Biochemist: The target is a bacterial Dabb family protein: MIRHIFIAPIKEGITEEKLNKEINLLKAMKDNIPEIMDLTIGKNTGWVGGENAVTMVVDLKDKEAFEAYMVHPYHVFINSINGTEDDCFVTSELYSAQIECEK

The starting nanobody, numbered sequentially along its chain, is: QVQLVESGGGLVQAGGSLRLSCAASGFTLDTFTVAWFRRAPGKEREFVAAIGPRGRVTYYADSVKGRFTISRDHAKNTVSLQMNSLRPEDTAVYYCAALGHDTSSDSGGSFKSYWGQGTRVTVSA

Folding the sequences together gives this model.
């Protein structure tokens, strides 16, 4: 199984309304991208680091499913927003990683 | 300077073919997902096709599947869209976008979205 982890700091001045709209777009990937086995997303608690950021975890069957996810039109659409000045995230500080694991 | 430029548009009769090219300068496309979108007059932009960073995985909109082929040329730093069996409803301005982390320039691996200005395709009946 592939676990794809995404951690993105939130830009200063982003309203709660705008952030919630972005989180809801990301949540909807689960319903629009059949390769996604499971998706968890939330605003970081900040208890020990990670203040003012969002974390998302996407579970996929294997590398082929991850590659299909990357080119899926819904994911491509999300990325077309998140790489612009209109997104919620500090993209220069975005971290993402993929691990192979058993759930 | 960072640029993404489309070319290859033009006027063609229905049933004909065109090959669009999307060329990057100032950065490498190798680590980007590259997608083609199109916008017909009075309509919203729609997804056409995408190719993954390694160039092995592709996705096509149902309306173009079997007729269009997206491909990557690493040596030329380009992505192409071969459009066959063209129909009048394929008439649109076609845009390419590079989405991902830019590891080939001063960006330091920042997530980037680069867009071309578009190339016009007209398919006459």
């Amino acid at each position: 199984m592939i676990r794809h982890i995404f951690i993105a700091p939130i830009k200063e001045g982003i309203t709660e309304e705008k952030l919630n709209k972005e989180i809801n777009l990301l949540k909807a990937m689960k319903d629009n991208i059949p390769e996604i086995m499971d998706l968890t997303i939330g605003k970081n608690t900040g208890w020990v680091g990670g203040e003012n950021a969002v974390t998302m975890v996407v579970d996929l069957k294997d590398k082929e499913a991850f590659e299909a996810y990357m080119v899926h039109p819904y994911h491509v659409f999300i990325n077309s927003i998140n790489g612009t000045e209109d997104d919620c995230f500090v993209t220069s500080e975005l971290y993402s990683a993929q691990i192979e694991c058993e759930k | 300077q960072v640029q993404l430029v489309e070319s290859g548009g033009g006027l063609v009769q229905a049933g004909g073919s065109l090959r669009l090219s999307c060329a990057a300068s100032g950065f490498t496309l190798d680590t980007f997902t590259v997608a083609w979108f199109r916008r017909a007059p009075g309509k919203e932009r729609e997804f056409v096709a995408a190719i993954g960073p390694r160039g092995r995985v592709t996705y096509y909109a149902d309306s173009v599947k079997g007729r269009f082929t997206i491909s990557r040329d690493h040596a030329k730093n380009t992505v192409s869209l071969q459009m066959n069996s063209l129909r009048p409803e394929d008439t649109a301005v076609y845009y390419c976008a590079a989405l991902g982390h830019d590891t080939s320039s001063d960006s330091g691996g920042s997530f980037k979205s680069y867009w071309g200005q578009g190339t016009r395709v007209t398919v006459s009946a």

Structural biologist: Every structure and outcome here comes from a computed prediction of the interface, not a measurement.

Biochemist: If we change binder Gly52 to Tyr, Leu99 to Tyr and His101 to Val, do we lose affinity?

Structural biologist: Yes, predicted affinity falls sharply. Gly52 grazes target Val71, and Leu99 rests against target Val76, Asn79 and Ser80. Tyrosines may crowd these spots, but the candidate cannot be placed reliably. The start remains our working design.

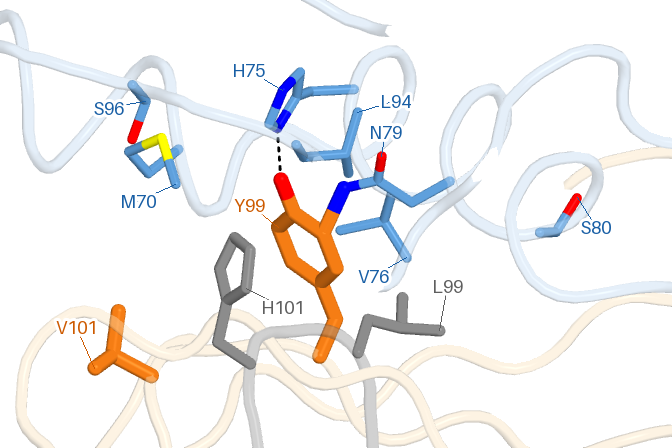
Leu99 to Tyr and His101 to Val near target Val76, Asn79 and Leu94, with old side chains gray, new ones orange and target residues blue. These views use one predicted model apiece and draw its polar contacts as dashes; the description keeps to bonds found in a majority of the models.

Biochemist: Up, down or flat: how do Thr33 to Tyr, Gly52 to Ile and Arg56 to Tyr affect binding?

Structural biologist: Far down, by prediction, with no dependable pose. Thr33 and Gly52 adjoin target Val71, where extra bulk may not fit, and tyrosine cannot keep Arg56's salt bridge to target Glu67.

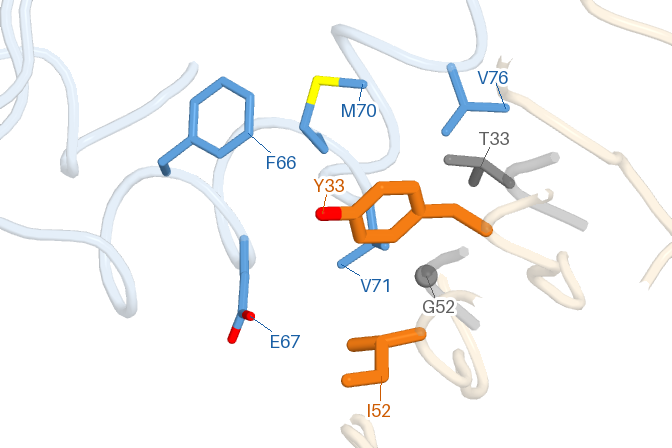
Thr33 to Tyr and Gly52 to Ile near target Glu67, Met70 and Val71.

Biochemist: Do Arg56 to Phe, His101 to Tyr and Ser110 to Thr strengthen the binder's hold?

Structural biologist: No, modelled binding gets weaker. Losing that salt bridge, or disturbing Ser110 against target Ser92, could contribute, though the new arrangement is uncertain.

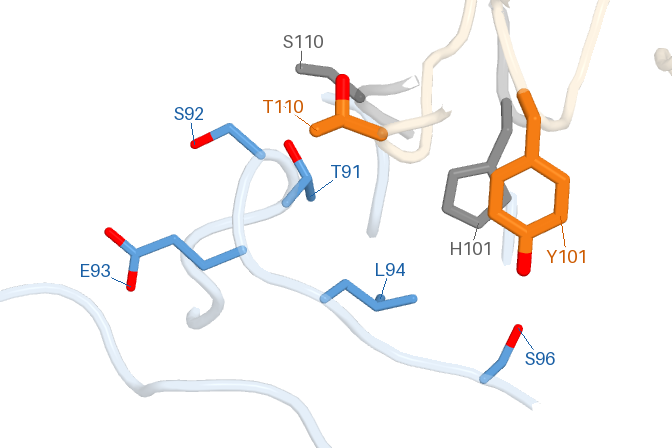
His101 to Tyr and Ser110 to Thr, laid onto the earlier pose, near target Ser92, Leu94 and Ser96.

Biochemist: Claim: Val57 to Tyr, Phe111 to Ser and Ser113 to Gln make a better binder. Agree or disagree?

Structural biologist: Disagree; it is predicted to bind far worse, with no clear placement. Phe111 in CDR3 lies against target Asn79, Asn82 and Thr91, a surface serine is probably too small to cover.

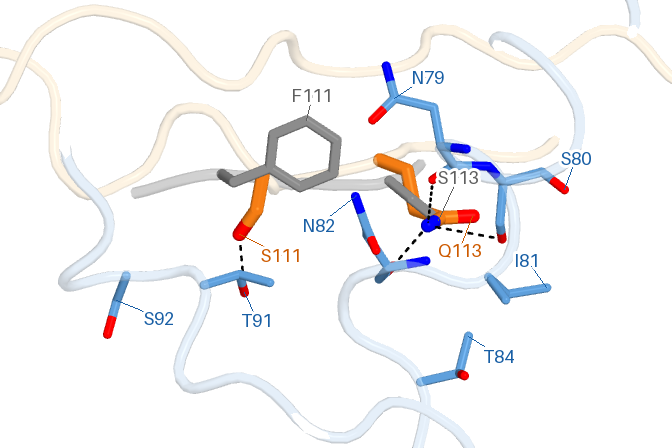
Phe111 to Ser and Ser113 to Gln near target Asn79, Asn82 and Thr91.

Biochemist: What is your best estimate for Arg54 to Ser with Phe111 to Trp: does it strengthen, weaken or preserve binding?

Structural biologist: Strengthens, by this estimate. Arg54 sits near target Lys63, a like charge, whereas Ser54 hydrogen-bonds to target Glu67. Trp111 keeps target Asn79 and Asn82 and trades Thr91 for Leu94. Binder Pro53 and Val57 also gain contact with target Glu67 and Ala68, respectively. Less repulsion and a broader ring may both help. This becomes the working design.

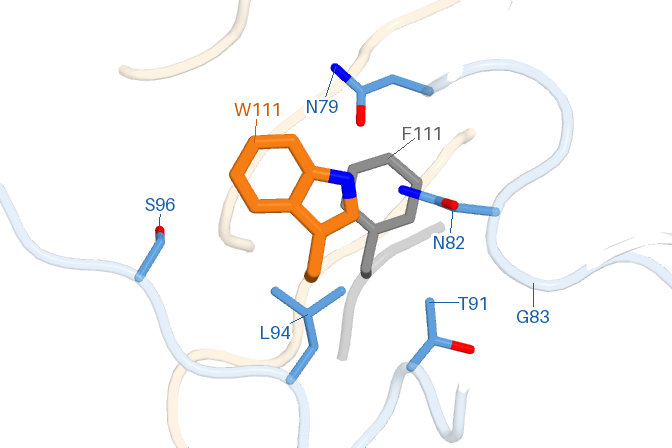
Phe111 to Trp near target Asn79, Asn82, Thr91 and Leu94.

Biochemist: Do we lose affinity with Gly52 to Asn and Tyr59 to Trp?

Structural biologist: Yes, expected affinity drops steeply. Tyr59 lies along target Val71, His72 and Pro73, and Gly52 skims Glu67 and Val71. Both replacements add bulk, so I suspect crowding, without a trustworthy pose to confirm it.

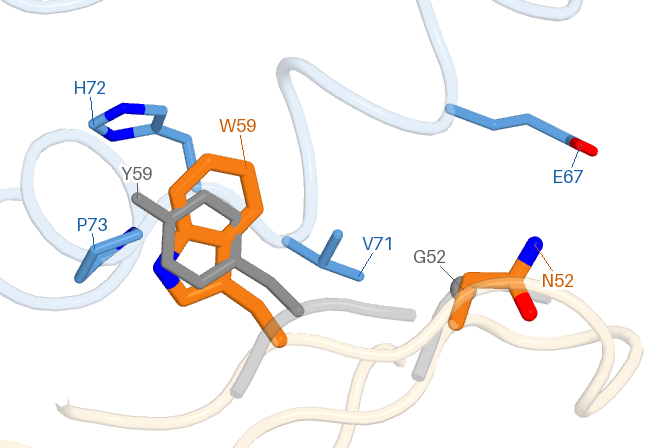
Tyr59 to Trp and Gly52 to Asn near target Glu67, Val71 and Pro73.

Biochemist: Up, down or flat for Val57 to Tyr, His101 to Tyr and Ser113 to Thr?

Structural biologist: Down, in the prediction. Tyr57 adds contact with target Glu64 and Val71, but Pro53 leaves target Glu67. Tyr101 touches target Leu94 and Ser96 without histidine's hydrogen bond to Ser96, and Thr113 bonds to the target backbone at Asn79 instead of Asn82. The losses may outweigh the added packing.

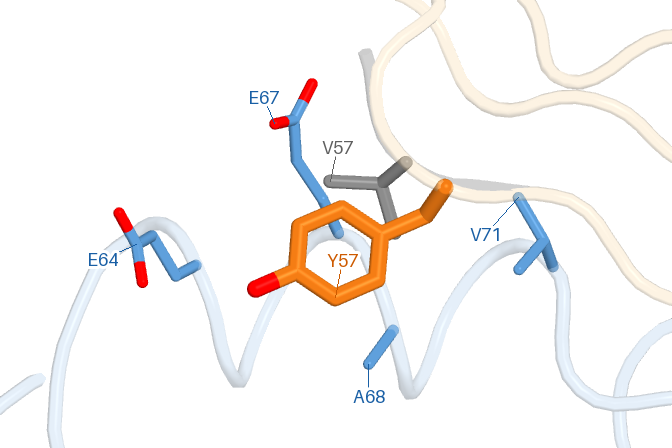
Val57 to Tyr near target Glu64, Glu67, Ala68 and Val71.

Biochemist: Do Pro53 to His, Ser54 to Lys and Leu99 to Lys tighten the hold?

Structural biologist: No, computed binding is much weaker and the pose unresolved. Lys54 probably forfeits serine's bonds to target Glu67, while Lys99 would put a charge against target Val76.

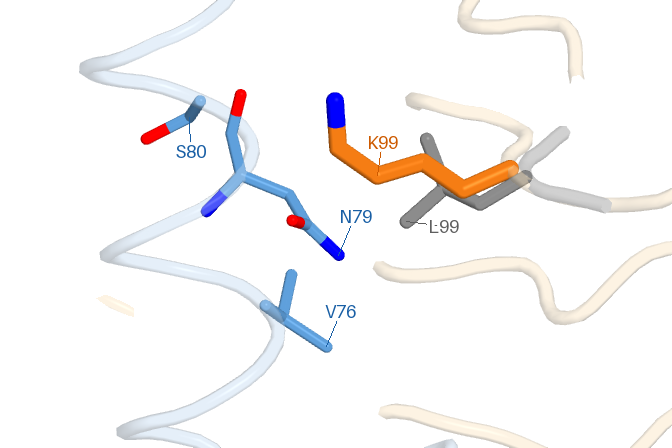
Leu99 to Lys near target Val76, Asn79 and Ser80.

Biochemist: Claim: Thr33 to Pro, Pro53 to Ala and His101 to Leu improve binding. Agree?

Structural biologist: Disagree; predicted binding is worse. Pro33 still meets target Val71, but Ala53 loses target Glu67 and Leu101 cannot bond to target Ser96. Binder Ala50 also loses its packing against target Val71, and Trp111 and Ser113 their hold on target Asn82.

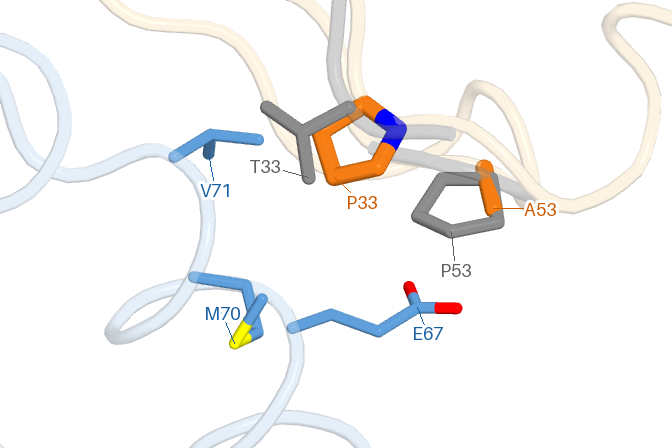
Thr33 to Pro and Pro53 to Ala near target Glu67, Met70 and Val71.

Biochemist: Would you estimate that Ile51 to Val, Ser110 to Gly and Ser113 to Thr strengthen, weaken or preserve binding?

Structural biologist: They strengthen it, as modelled. Thr113 bonds to the target backbone at Asn79 instead of Asn82, while Val51 and Gly110 only brush the target. Leu99 loses packing with target Val76, and Trp111 with target Asn79, so the contacts don't explain the gain. All three replacements enter the working design.

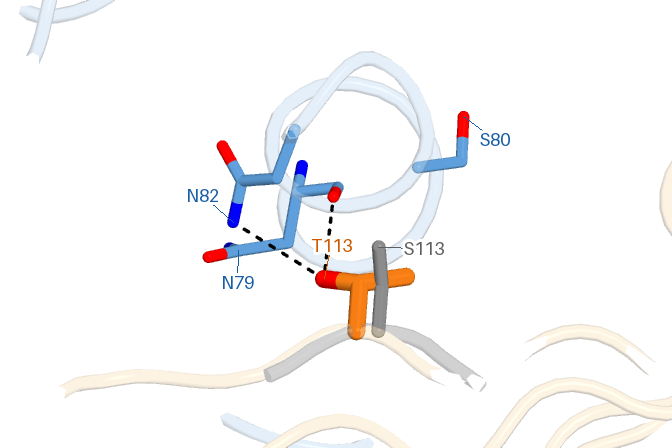
Ser113 to Thr near target Asn79, Ser80 and Asn82.

Biochemist: If we make Leu99 to Pro, Gly110 to Ser and Thr113 to Ile, does affinity suffer?

Structural biologist: Yes, the predicted loss is large, and no reliable pose emerges. Isoleucine lacks Thr113's hydroxyl for bonding to target Asn79, and proline may distort CDR3 where Leu99 meets that same residue.

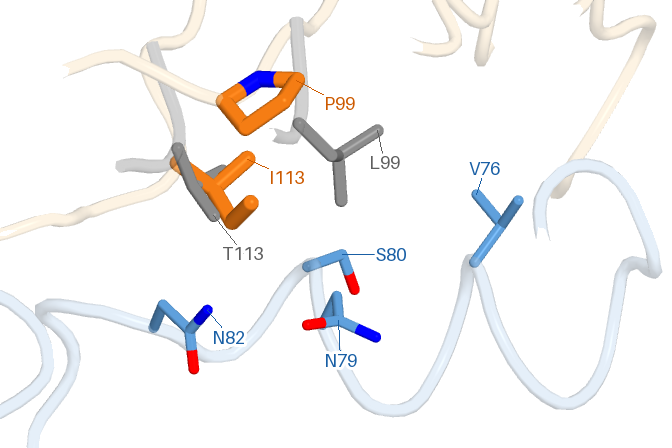
Thr113 to Ile and Leu99 to Pro, laid onto the earlier pose, near target Asn79 and Ser80.

Biochemist: Up, down or flat with Leu99 to Phe, Gly110 to Ser and Thr113 to Ser?

Structural biologist: Up, by prediction. Phe99 covers target Ser80 as well as Asn79, and Ser110 bonds to target Ser92's backbone, though Ser113 gives up threonine's bond. His101 gains packing against target Leu94, and Trp111 against target Asn79 and Thr91, while losing a backbone bond to Thr91. The ring may seat CDR3 better, but its effect isn't isolated. This is now the working design.

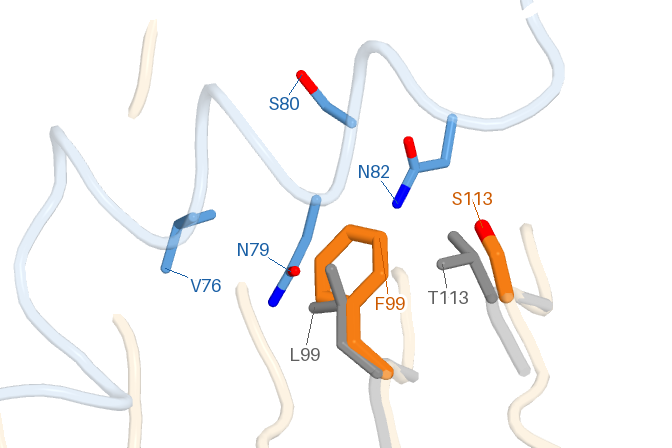
Leu99 to Phe and Thr113 to Ser near target Asn79, Ser80 and Asn82.

Biochemist: Do Phe32 to Tyr, Phe99 to Pro and His101 to Tyr strengthen the grip?

Structural biologist: No, modelled binding weakens greatly and the binder shifts. Position 32 makes no lasting contact either way, and Pro99 still meets target Asn79 and Ser80. However, positions 101 and 110 lose their hydrogen bonds to target Ser96 and Ser92, suggesting a poorly seated CDR3.

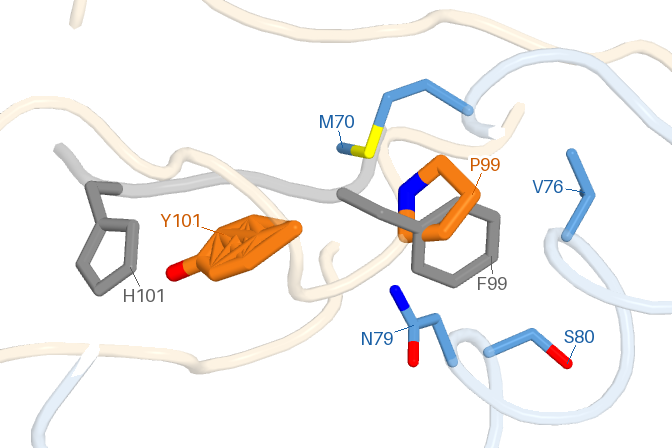
His101 to Tyr and Phe99 to Pro near target Met70, Asn79 and Ser80, with the old binder laid onto the new pose.

Biochemist: Claim: the candidate with Ala50 to Phe, Phe99 to Ser and Ser113 to Thr binds better. Agree?

Structural biologist: Disagree; expected binding is far worse, and its placement is uncertain. Ala50 sits against target Val71, perhaps leaving no room for a ring, while Ser99 removes the ring covering target Asn79 and Ser80.

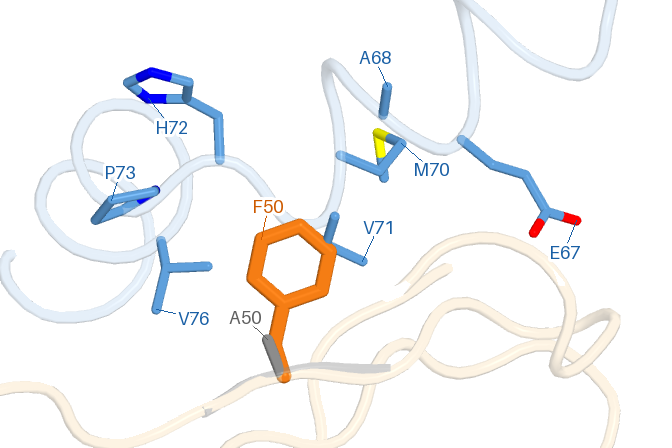
Ala50 to Phe, laid onto the earlier pose, near target Val71, Pro73 and Val76.

Biochemist: Your best estimate for Ala50 to Trp, Gly52 to Asn and His101 to Arg: stronger, weaker or preserved?

Structural biologist: Much weaker, by this estimate. Without a credible pose, I can only infer that larger residues at 50 and 52 crowd target Val71, and that arginine fits target Leu94 and Ser96 less well than histidine.

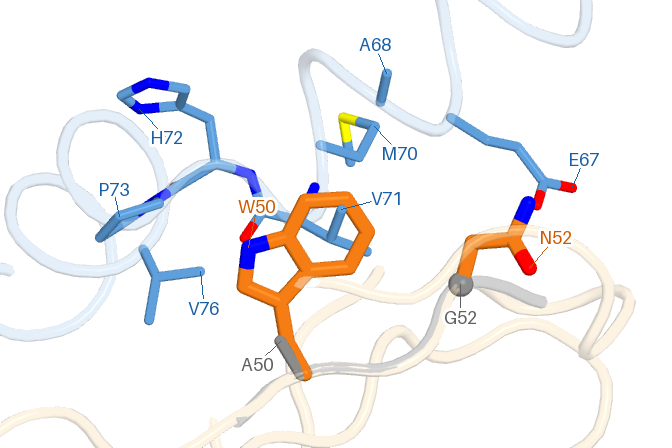
Ala50 to Trp and Gly52 to Asn, laid onto the earlier pose, near target Glu67 and Val71.

Biochemist: Do Pro53 to Ala, Val57 to Ser and Phe99 to Pro cost us affinity?

Structural biologist: Yes, computed affinity falls a long way. Pro53 and Val57 together cover target Glu67 and Ala68, and Phe99 covers Asn79 and Ser80. Smaller residues plausibly thin both patches, although the new geometry is unsettled.

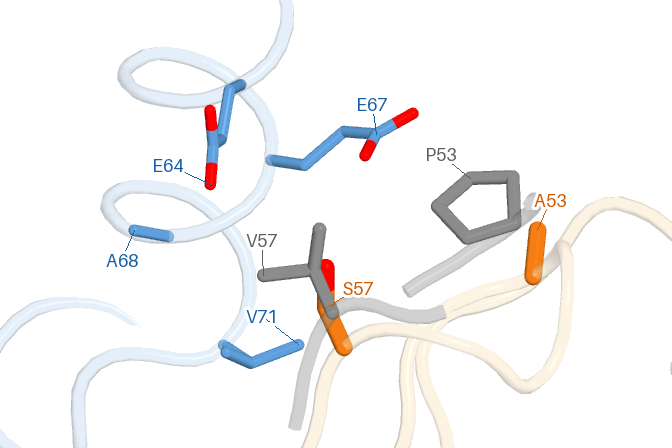
Val57 to Ser and Pro53 to Ala near target Glu67 and Ala68.

Biochemist: Up, down or flat for Ala35 to Gly, Val57 to Ala and Phe99 to Tyr?

Structural biologist: Far down, as predicted. Gly35 loses a light touch on target Val76, and Ala57 trades target Ala68 for Val71. Tyr99 hydrogen-bonds to target His75 and the Met70 backbone, but the binder moves: Pro53's packing and Ser54's backbone bond with target Glu67 go, as does His101's packing with target Leu94. Accommodating the hydroxyl may pull other contacts apart.

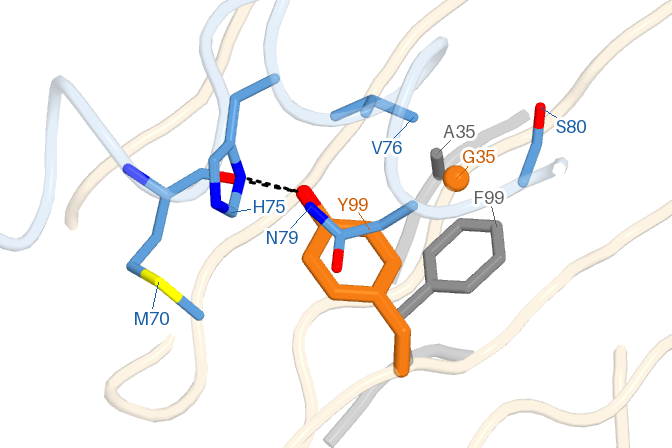
Phe99 to Tyr and Ala35 to Gly near target Met70, His75 and Val76.

Biochemist: Which candidate ranks highest overall?

Structural biologist: The one carrying Ile51 to Val, Arg54 to Ser, Leu99 to Phe and Phe111 to Trp. It has a confidently modelled interface and is predicted to bind far better than the start: QVQLVESGGGLVQAGGSLRLSCAASGFTLDTFTVAWFRRAPGKEREFVAAVGPSGRVTYYADSVKGRFTISRDHAKNTVSLQMNSLRPEDTAVYYCAAFGHDTSSDSGGSWKSYWGQGTRVTVSA

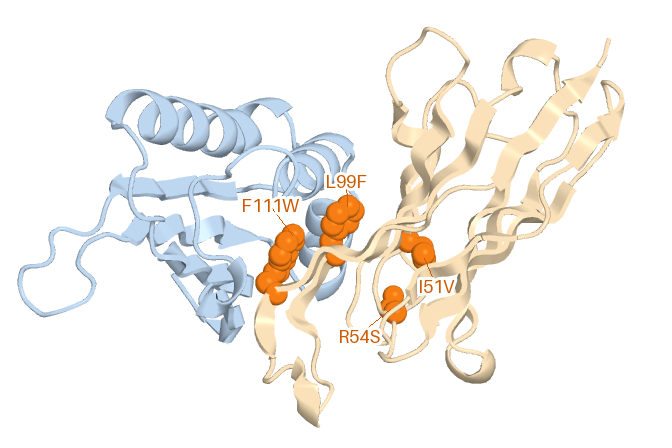
The whole final complex, with the target pale blue, the binder pale orange and side chains that differ from the start as orange spheres.

Biochemist: What does this target want from a binder?

Structural biologist: Around target Glu67, Ala68 and Val71, the predictions favor compact binder residues: Thr33, Ala50, Gly52, Pro53 and Val57, with a neutral, hydrogen-bonding Ser54. Binder aromatics Phe37, Phe47, Tyr59 and Trp115 line the target from Val71 to Ser80.

In CDR3, they favor rings at Phe99, over target Asn79 and Ser80, and Trp111, over target Asn79, Asn82, Thr91 and Leu94. Polar His101 and Ser110 supply hydrogen bonds to target Ser96 and Ser92.

They disfavor candidates with bulk at binder positions 50 or 52, a positive charge at 54, proline or polar groups at 99, a small residue at 111, or His101 replaced. Since replacements always come in groups, each single-position preference remains an inference.